Biochemist: The target is a Leifsonia protein, the Activator of Hsp90 ATPase homologue 1/2-like C-terminal domain-containing protein: MASLTVERVVAAPPQRVWRAFADPVALASWFWPPRLETDARVEAVPGGELRIRSEVADLGVSGRVSDVDEGRMLATSWRWDGEDHETAVTIELVPDDGGTRVVVRQDGFPDERATADHVTGWNDCLDRLVATA

The starting design is a 63-residue minibinder: MSEEEREREELKELLKKIREEYIKLEEFLDFIMVVARLADGDFEEIMAFLREELEEVRRRRRR

Computed backbone of the complex, before any changes:
């Protein structure tokens, strides 16, 4: 099993960055490129749903929130539509000189190729988050 | 159908073809990479990029 860590500093305070992950409208607005017309559901409480979907790409991910520390951390399972394999994602928000360091950890990949693909995916997503802050 | 709706349907159809090829190769995660790398930009440039991706993945399937 392999894991990743990807991080970016966002020029916004942690509570604002928290809403980018915990508010479904905000999450949908930056996660994937706009042409994909993303929909999202997220209920940031233990047992809450995570769902991110693009009908345009026929691409989706589902998860179940496992742990929440409001403004600081969101942990969820992560499974792509059509795939059996499930990973665990932890998003941590660390104050950093008036901004926020967003740290994404994901564990449980079946191999290093899957890990590398997700590293690239998270880097693209987080670059979009940084640009929208 | 508006031009925007036509462009959306063309994009959707091309992505479906690419997705199917990656599924046949058992490389679905590589399809996610194609999606993640789509830029905001001119529709024709995006379609040209995706057509090249489709040709490349089809070449790999024959291998």
């Amino acid at each position: 099993m392999a894991s990743l860590t990807v991080e970016r500093v966002v020029a916004a305070p942690p509570q604002r960055v928290w809403r980018a992950f915990a508010d479904p409208v905000a999450l949908a607005s930056w996660f994937w490129p706009p042409r994909l017309e993303t929909d999202a559901r997220v209920e940031a409480v233990p047992g809450g749903e995570l769902r991110i979907r693009s009908e345009v790409a026929d691409l989706g991910v589902s998860g179940r929130v496992s742990d929440v520390d409001e403004g600081r951390m969101l942990a969820t399972s992560w499974r792509w539509d059509g795939e059996d394999h499930e990973t665990a994602v932890t998003i941590e928000l660390v104050p950093d000189d008036g901004g926020t360091r967003v740290v994404v950890r994901q564990d449980g990949f079946p191999d290093e190729r899957a890990t590398a693909d997700h590293v690239t995916g998270w880097n693209d997503c987080l670059d979009r988050l940084v640009a929208t802050a | 159908m508006s031009e925007e709706e036509r462009e959306r349907e063309e994009l959707k159809e091309l992505l479906k073809k690419i997705r199917e090829e990656y599924i046949k190769l058992e490389e679905f995660l590589d399809f996610i990479m194609v999606v993640a790398r789509l830029a905001d930009g001119d529709f024709e440039e995006i379609m040209a990029f995706l057509r090249e991706e489709l040709e490349e993945v089809r070449r790999r399937r024959r291998r």

Where do they meet?

Structural biologist: All structures and outcomes here come from computation, not from experiment. The binder has three helices. Helix 1 lies against target V56, A57 and D58. Helix 2 covers hydrophobic target L36, L59 and W80 and reaches acidic target D117 and D124. Helix 3 touches target R35.

Biochemist: What does I32M do in the binder's helix 2?

Structural biologist: I32 rests against target W80. The mutant is a poorer predicted binder, so the starting design remains the template, our best so far. M32 reaches target L59 as well as W80, but binder V35 loses target L59 and binder M33 loses target D117. The longer side chain may disturb its neighbours.

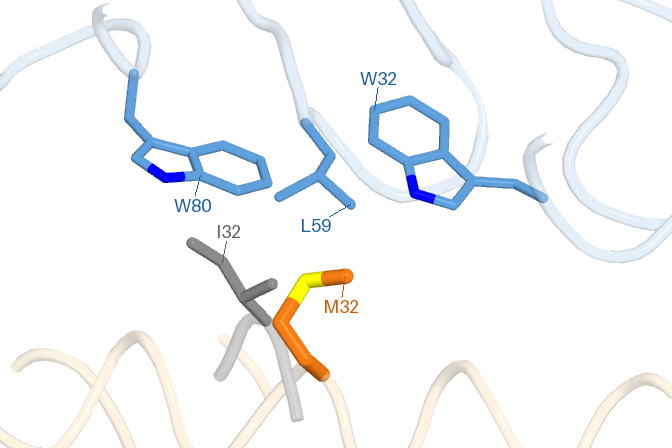
I32M near target W32, L59 and W80, with the old side chain gray, the new one orange and target residues blue. In every panel, a dashed line is a polar contact in that particular model; the text follows the consensus of the predictions, so the two can differ.

Biochemist: And R8H with F28I?

Structural biologist: R8, in helix 1, forms a salt bridge with target E37 and touches target V56. F28, in helix 2, lies on target L59, W80 and E83. Computed binding goes down, and no reliable pose emerges. Losing the charge, the ring or both could be responsible.

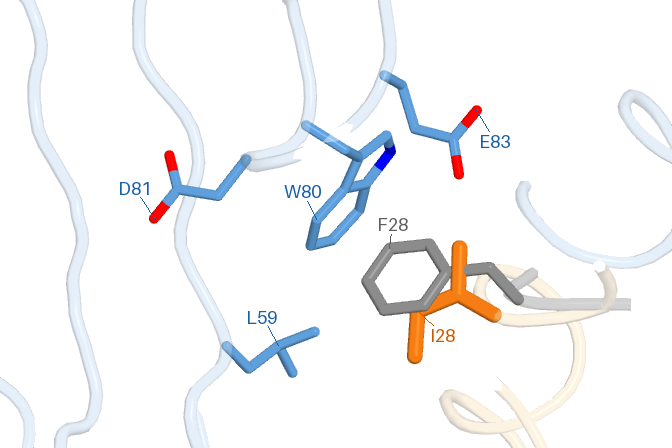
F28I beside target L59, W80 and E83.

Biochemist: What about A36M?

Structural biologist: A36, in helix 2, touches target D124. This mutant is a better predicted binder and becomes the template. M36 reaches target W32, and binder I32 gains target L59. Methionine probably covers hydrophobic surface that alanine is too short to reach.

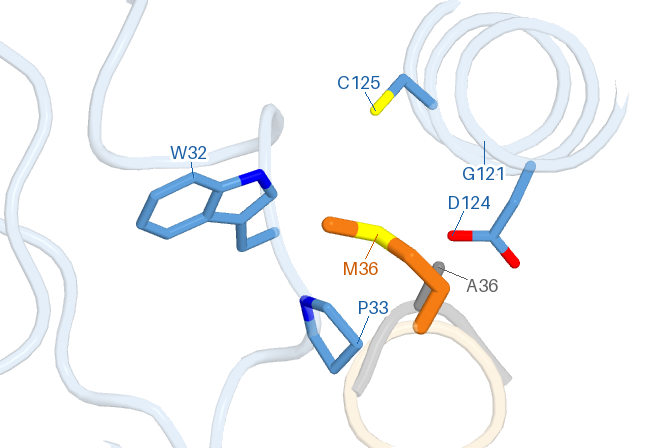
A36M with target W32, P33 and D124.

Biochemist: How do R8N, L29Y, F31L and I46K fare together?

Structural biologist: R8 pairs with target E37. In helix 2, L29 touches target A114 and H118, and F31 grazes target A57. I46, in helix 3, leans on target R35. Computed binding drops sharply. Without a dependable pose the cause is unclear, though removing a salt bridge and putting lysine near an arginine are both suspects.

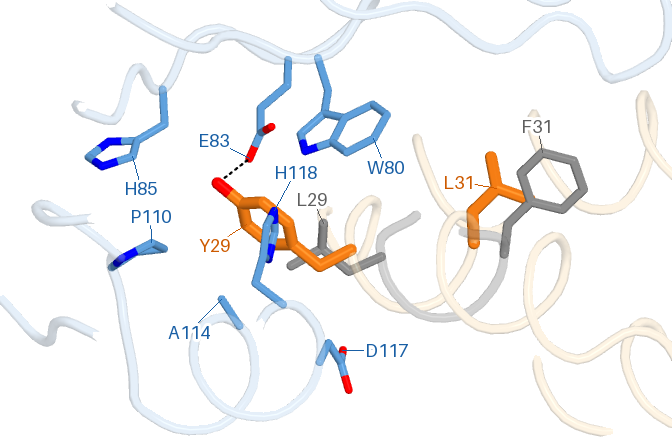
L29Y and F31L with target W80, A114 and H118.

Biochemist: What happens with M33L?

Structural biologist: M33, in helix 2, sits against target D117 and T120. Computed binding goes up, and L33 joins the template. Leucine keeps the same partners, while binder F43 loosens from target R35, so the contacts don't explain the gain. A less flexible side chain may cost less to hold in place.

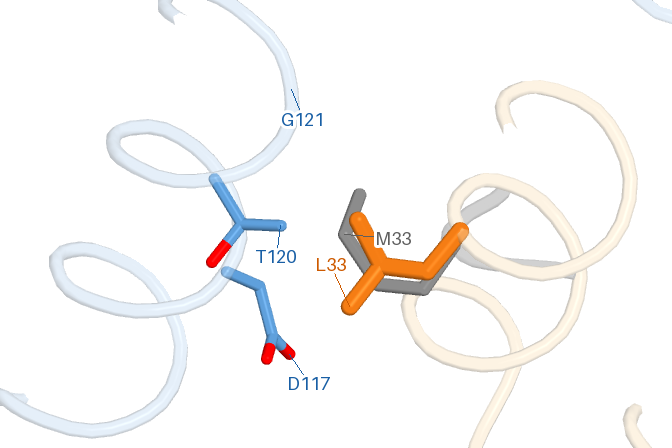
M33L beside target D117, T120 and G121.

Biochemist: And L15A plus F43M?

Structural biologist: L15, in helix 1, covers target V56 and A57, and F43, in helix 3, now only brushes target R35. The mutant is a much poorer predicted binder and cannot be placed with confidence. Alanine may leave a hydrophobic gap, but the edits aren't separated.

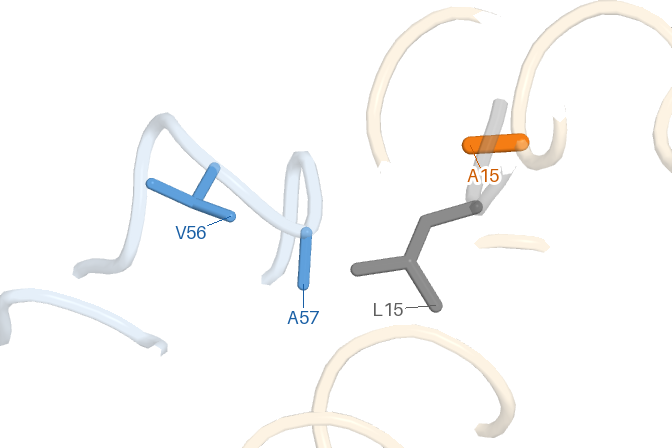
L15A laid onto the template's pose, near target V56 and A57.

Biochemist: What does F28V do?

Structural biologist: The F28 ring lies on target L59, W80 and E83. Computed binding falls. Valine only skims target E83, and binder L29 trades target A114, D117 and H118 for W80. A small branched side chain apparently cannot replace the ring, which also fits the mutant containing F28I.

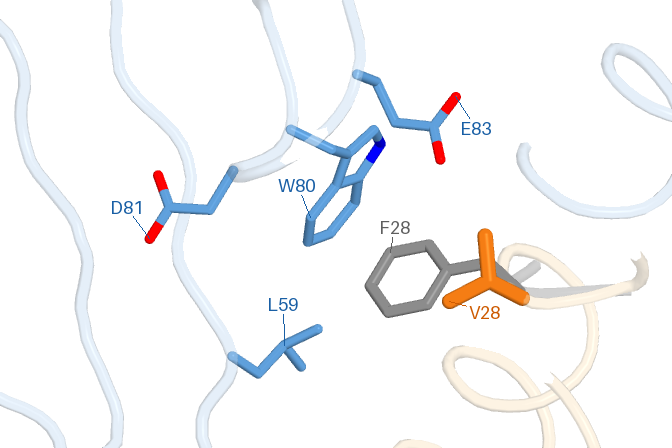
F28V with target L59, W80 and E83.

Biochemist: How about L15F with L33V?

Structural biologist: L15 touches target V56 and A57, and L33 touches target D117 and T120. This is a far poorer predicted binder. Both positions keep their partners, and F15 adds target L36, so the contacts offer no clear explanation. Phenylalanine might crowd the site, or valine might weaken helix 2.

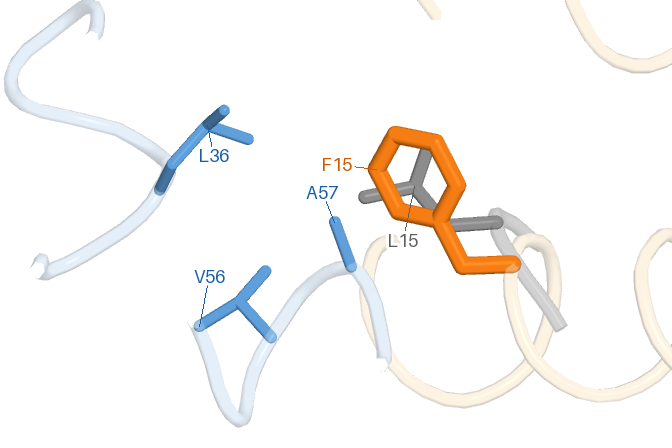
L15F beside target L36, V56 and A57.

Biochemist: What does I32M do on the present template?

Structural biologist: Here I32 touches both target L59 and W80. Computed binding goes down steeply. M32 leaves both and merely grazes target A57, while binder L29 gains target W80 and binder F28 loses target E83. Isoleucine's compact shape seems to fit better in either background.

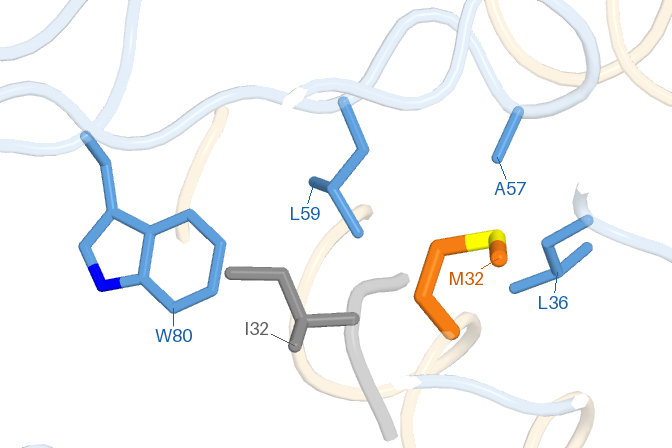
I32M among target L36, A57, L59 and W80.

Biochemist: And I32F?

Structural biologist: It replaces the same isoleucine on target L59 and W80, and gives a much poorer predicted binder. The ring keeps those partners and adds target W32, L36 and A57, but binder F28 again loses target E83. Touching more residues need not mean fitting better, and the bulk may strain nearby packing.

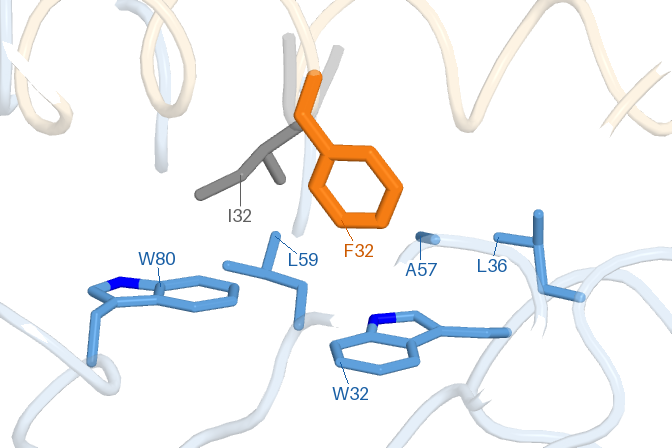
I32F among target W32, L36, A57, L59 and W80.

Biochemist: What about A39S and D40E?

Structural biologist: A39 ends helix 2, its backbone hydrogen-bonded to target R35, and D40, in the following loop, touches target P34. Computed binding rises, so the template takes both edits. S39 rests on target P33, and E40 lightly contacts target R35. The turn may sit more comfortably, though these contacts don't show which edit helps.

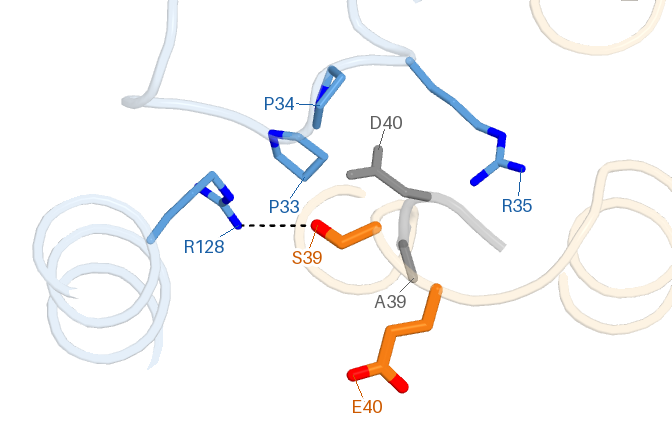
A39S and D40E near target P33, P34 and R35.

Biochemist: How does E26R fare?

Structural biologist: E26, early in helix 2, has no consistent target partner. Computed binding falls a long way, leaving no trustworthy pose. Direct contacts don't account for that. Perhaps the charge reversal unsettles the start of the helix, where acidic residues are generally favored.

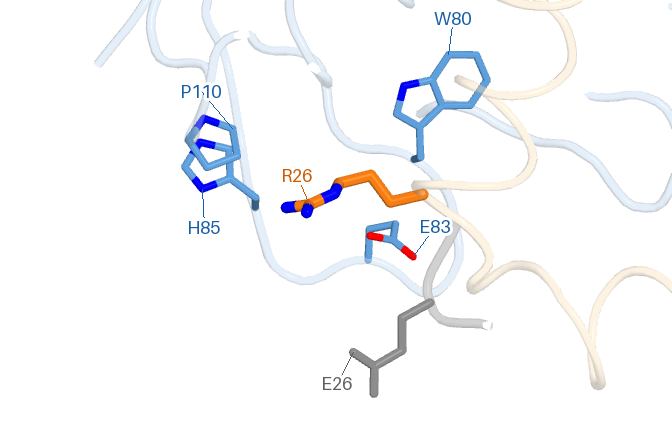
E26R laid onto the template's pose, near target W80, E83 and H85.

Biochemist: And E4R, E21A, L25Q and D30S together?

Structural biologist: E4 and E21 in helix 1 and L25 in helix 2 make no lasting target contact. D30, also in helix 2, pairs with target R113 but sits near the like charge of target D117. The mutant is a better predicted binder and is the new template.

The pose shifts. Q25 lies against target L59, W80 and D81, hydrogen-bonds to the backbone of target G60, and bonds through its own backbone to target E83. S30 hydrogen-bonds to target D117, while R4 and A21 stay off the interface. Salt bridges appear from binder E7 to target R35 and from binder R8 and K12 to target E55, though binder F28 and L29 lose some contacts. New hydrogen bonds and reduced repulsion plausibly help, but no single edit can take the credit.

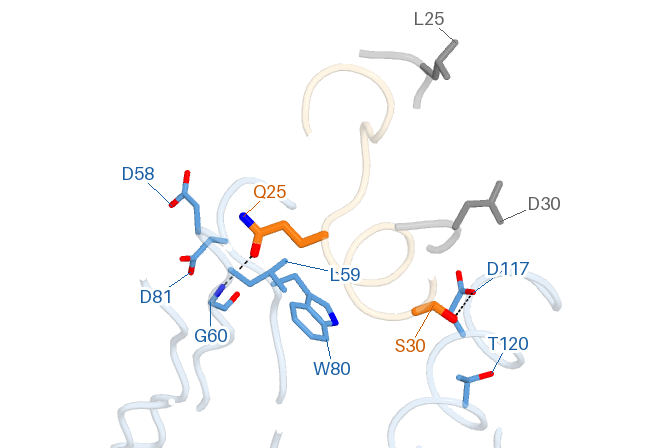
L25Q and D30S, with the old binder laid onto the new pose, near target L59, G60, W80 and D117.

Biochemist: What do S39A and R63Q do?

Structural biologist: Neither S39 nor the binder's terminal R63 holds a regular target contact in this template. Computed binding goes down. A39 brushes target R35, Q63 stays free, and the pose moves. Binder F28 regains target W80 and E83, but the salt bridges from binder E7 to target R35 and binder R8 to target E55 break, which may outweigh that.

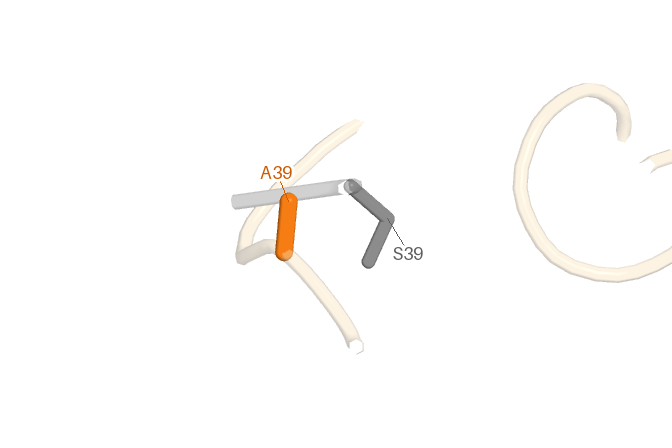
S39A, with the old binder laid onto the new pose and no target residue close enough to draw.

Biochemist: How about L15M, R19H, Q25T and E26L?

Structural biologist: In helix 1, L15 covers target V56 and A57, and R19 makes a salt bridge and a hydrogen bond with target D58. Q25 has its network around target G60 and W80, and E26 now touches target W80, D117 and H118. The result is a far poorer predicted binder with an uncertain pose. Several anchors change at once, so any could be responsible.

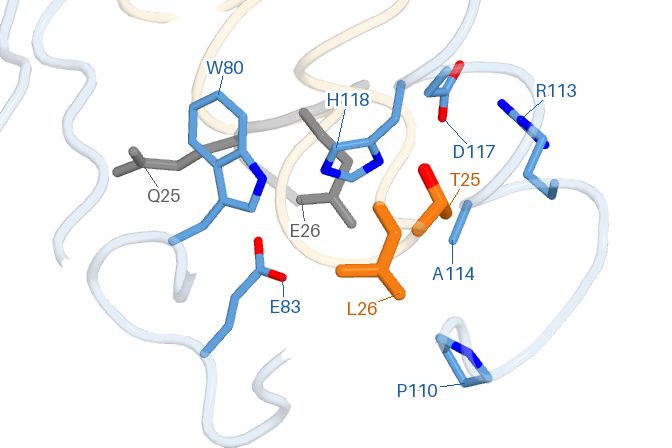
Q25T and E26L laid onto the template's pose, near target W80, E83, D117 and H118.

Biochemist: And S39A alone?

Structural biologist: S39 has no stable partner on the target. This mutant is a poorer predicted binder. A39 grazes target R35, the pose moves, and the same salt bridges break as when R63Q accompanies it, so S39A suffices for that loss. Serine probably acts indirectly, perhaps by shaping the end of helix 2.

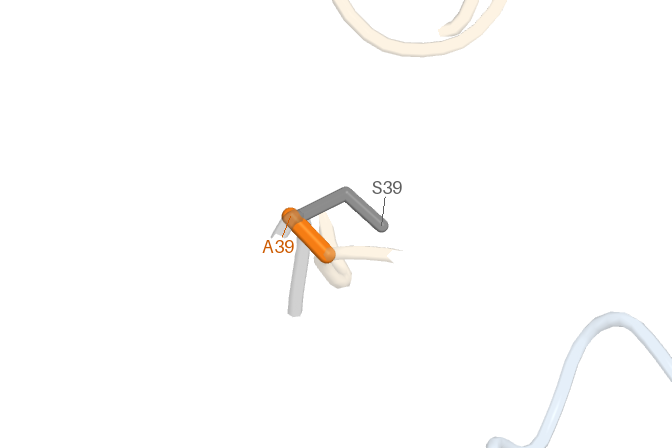
S39A alone, with the old binder laid onto the new pose and no target residue near enough to show.

Biochemist: What does L11M do?

Structural biologist: L11, in helix 1, touches target V56. Computed binding is essentially unchanged, and the template keeps leucine. M11 leans on target R35 instead, and binder L33 picks up target T120, apparently an even trade.

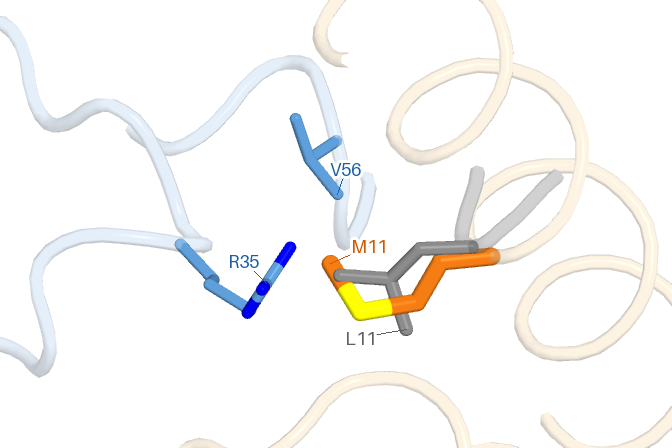
L11M beside target R35 and V56.

Biochemist: Which design is best overall?

Structural biologist: The template carrying E4R, E21A, L25Q, D30S, M33L, A36M, A39S and D40E. It is a far better predicted binder than the start, with a confidently modelled interface: MSEREREREELKELLKKIREAYIKQEEFLSFILVVMRLSEGDFEEIMAFLREELEEVRRRRRR

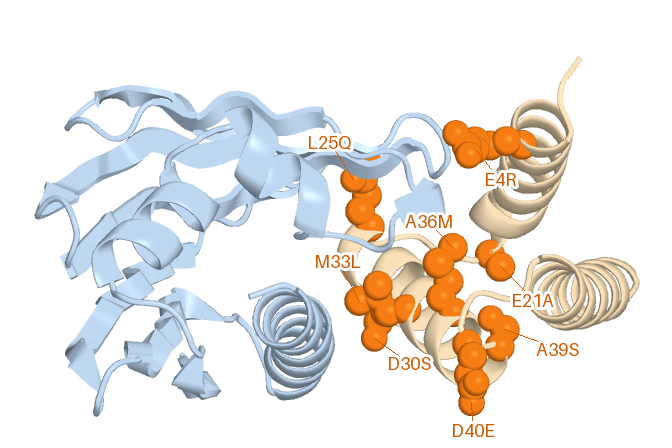
The final complex, with the target pale blue, the binder pale orange and side chains that differ from the start as orange spheres.

Biochemist: So what does this target want from a binder?

Structural biologist: The predictions favor a closely fitted hydrophobic face on helix 2, against target W32, P33, L36, L59 and W80. That means a ring at binder position 28, isoleucine at 32, leucines at 29 and 33, and methionine's reach at 36. Beside it they favor polar Q25 and S30, introduced together, which hydrogen-bond to target G60 and D117, and serine at 39 to end the helix.

On helix 1, the favored design places L15 on target V56 and A57, basic R8, K12 and R19 against target E37, E55 and D58, and acidic E7 against target R35. Binder position 11 accepts leucine or methionine.

The predictions argue against shrinking binder F28, putting methionine or phenylalanine at 32, reversing the charge at 26, or returning 39 to alanine. Replacing binder R8 or L15 also looks risky, although that evidence comes only from combined edits.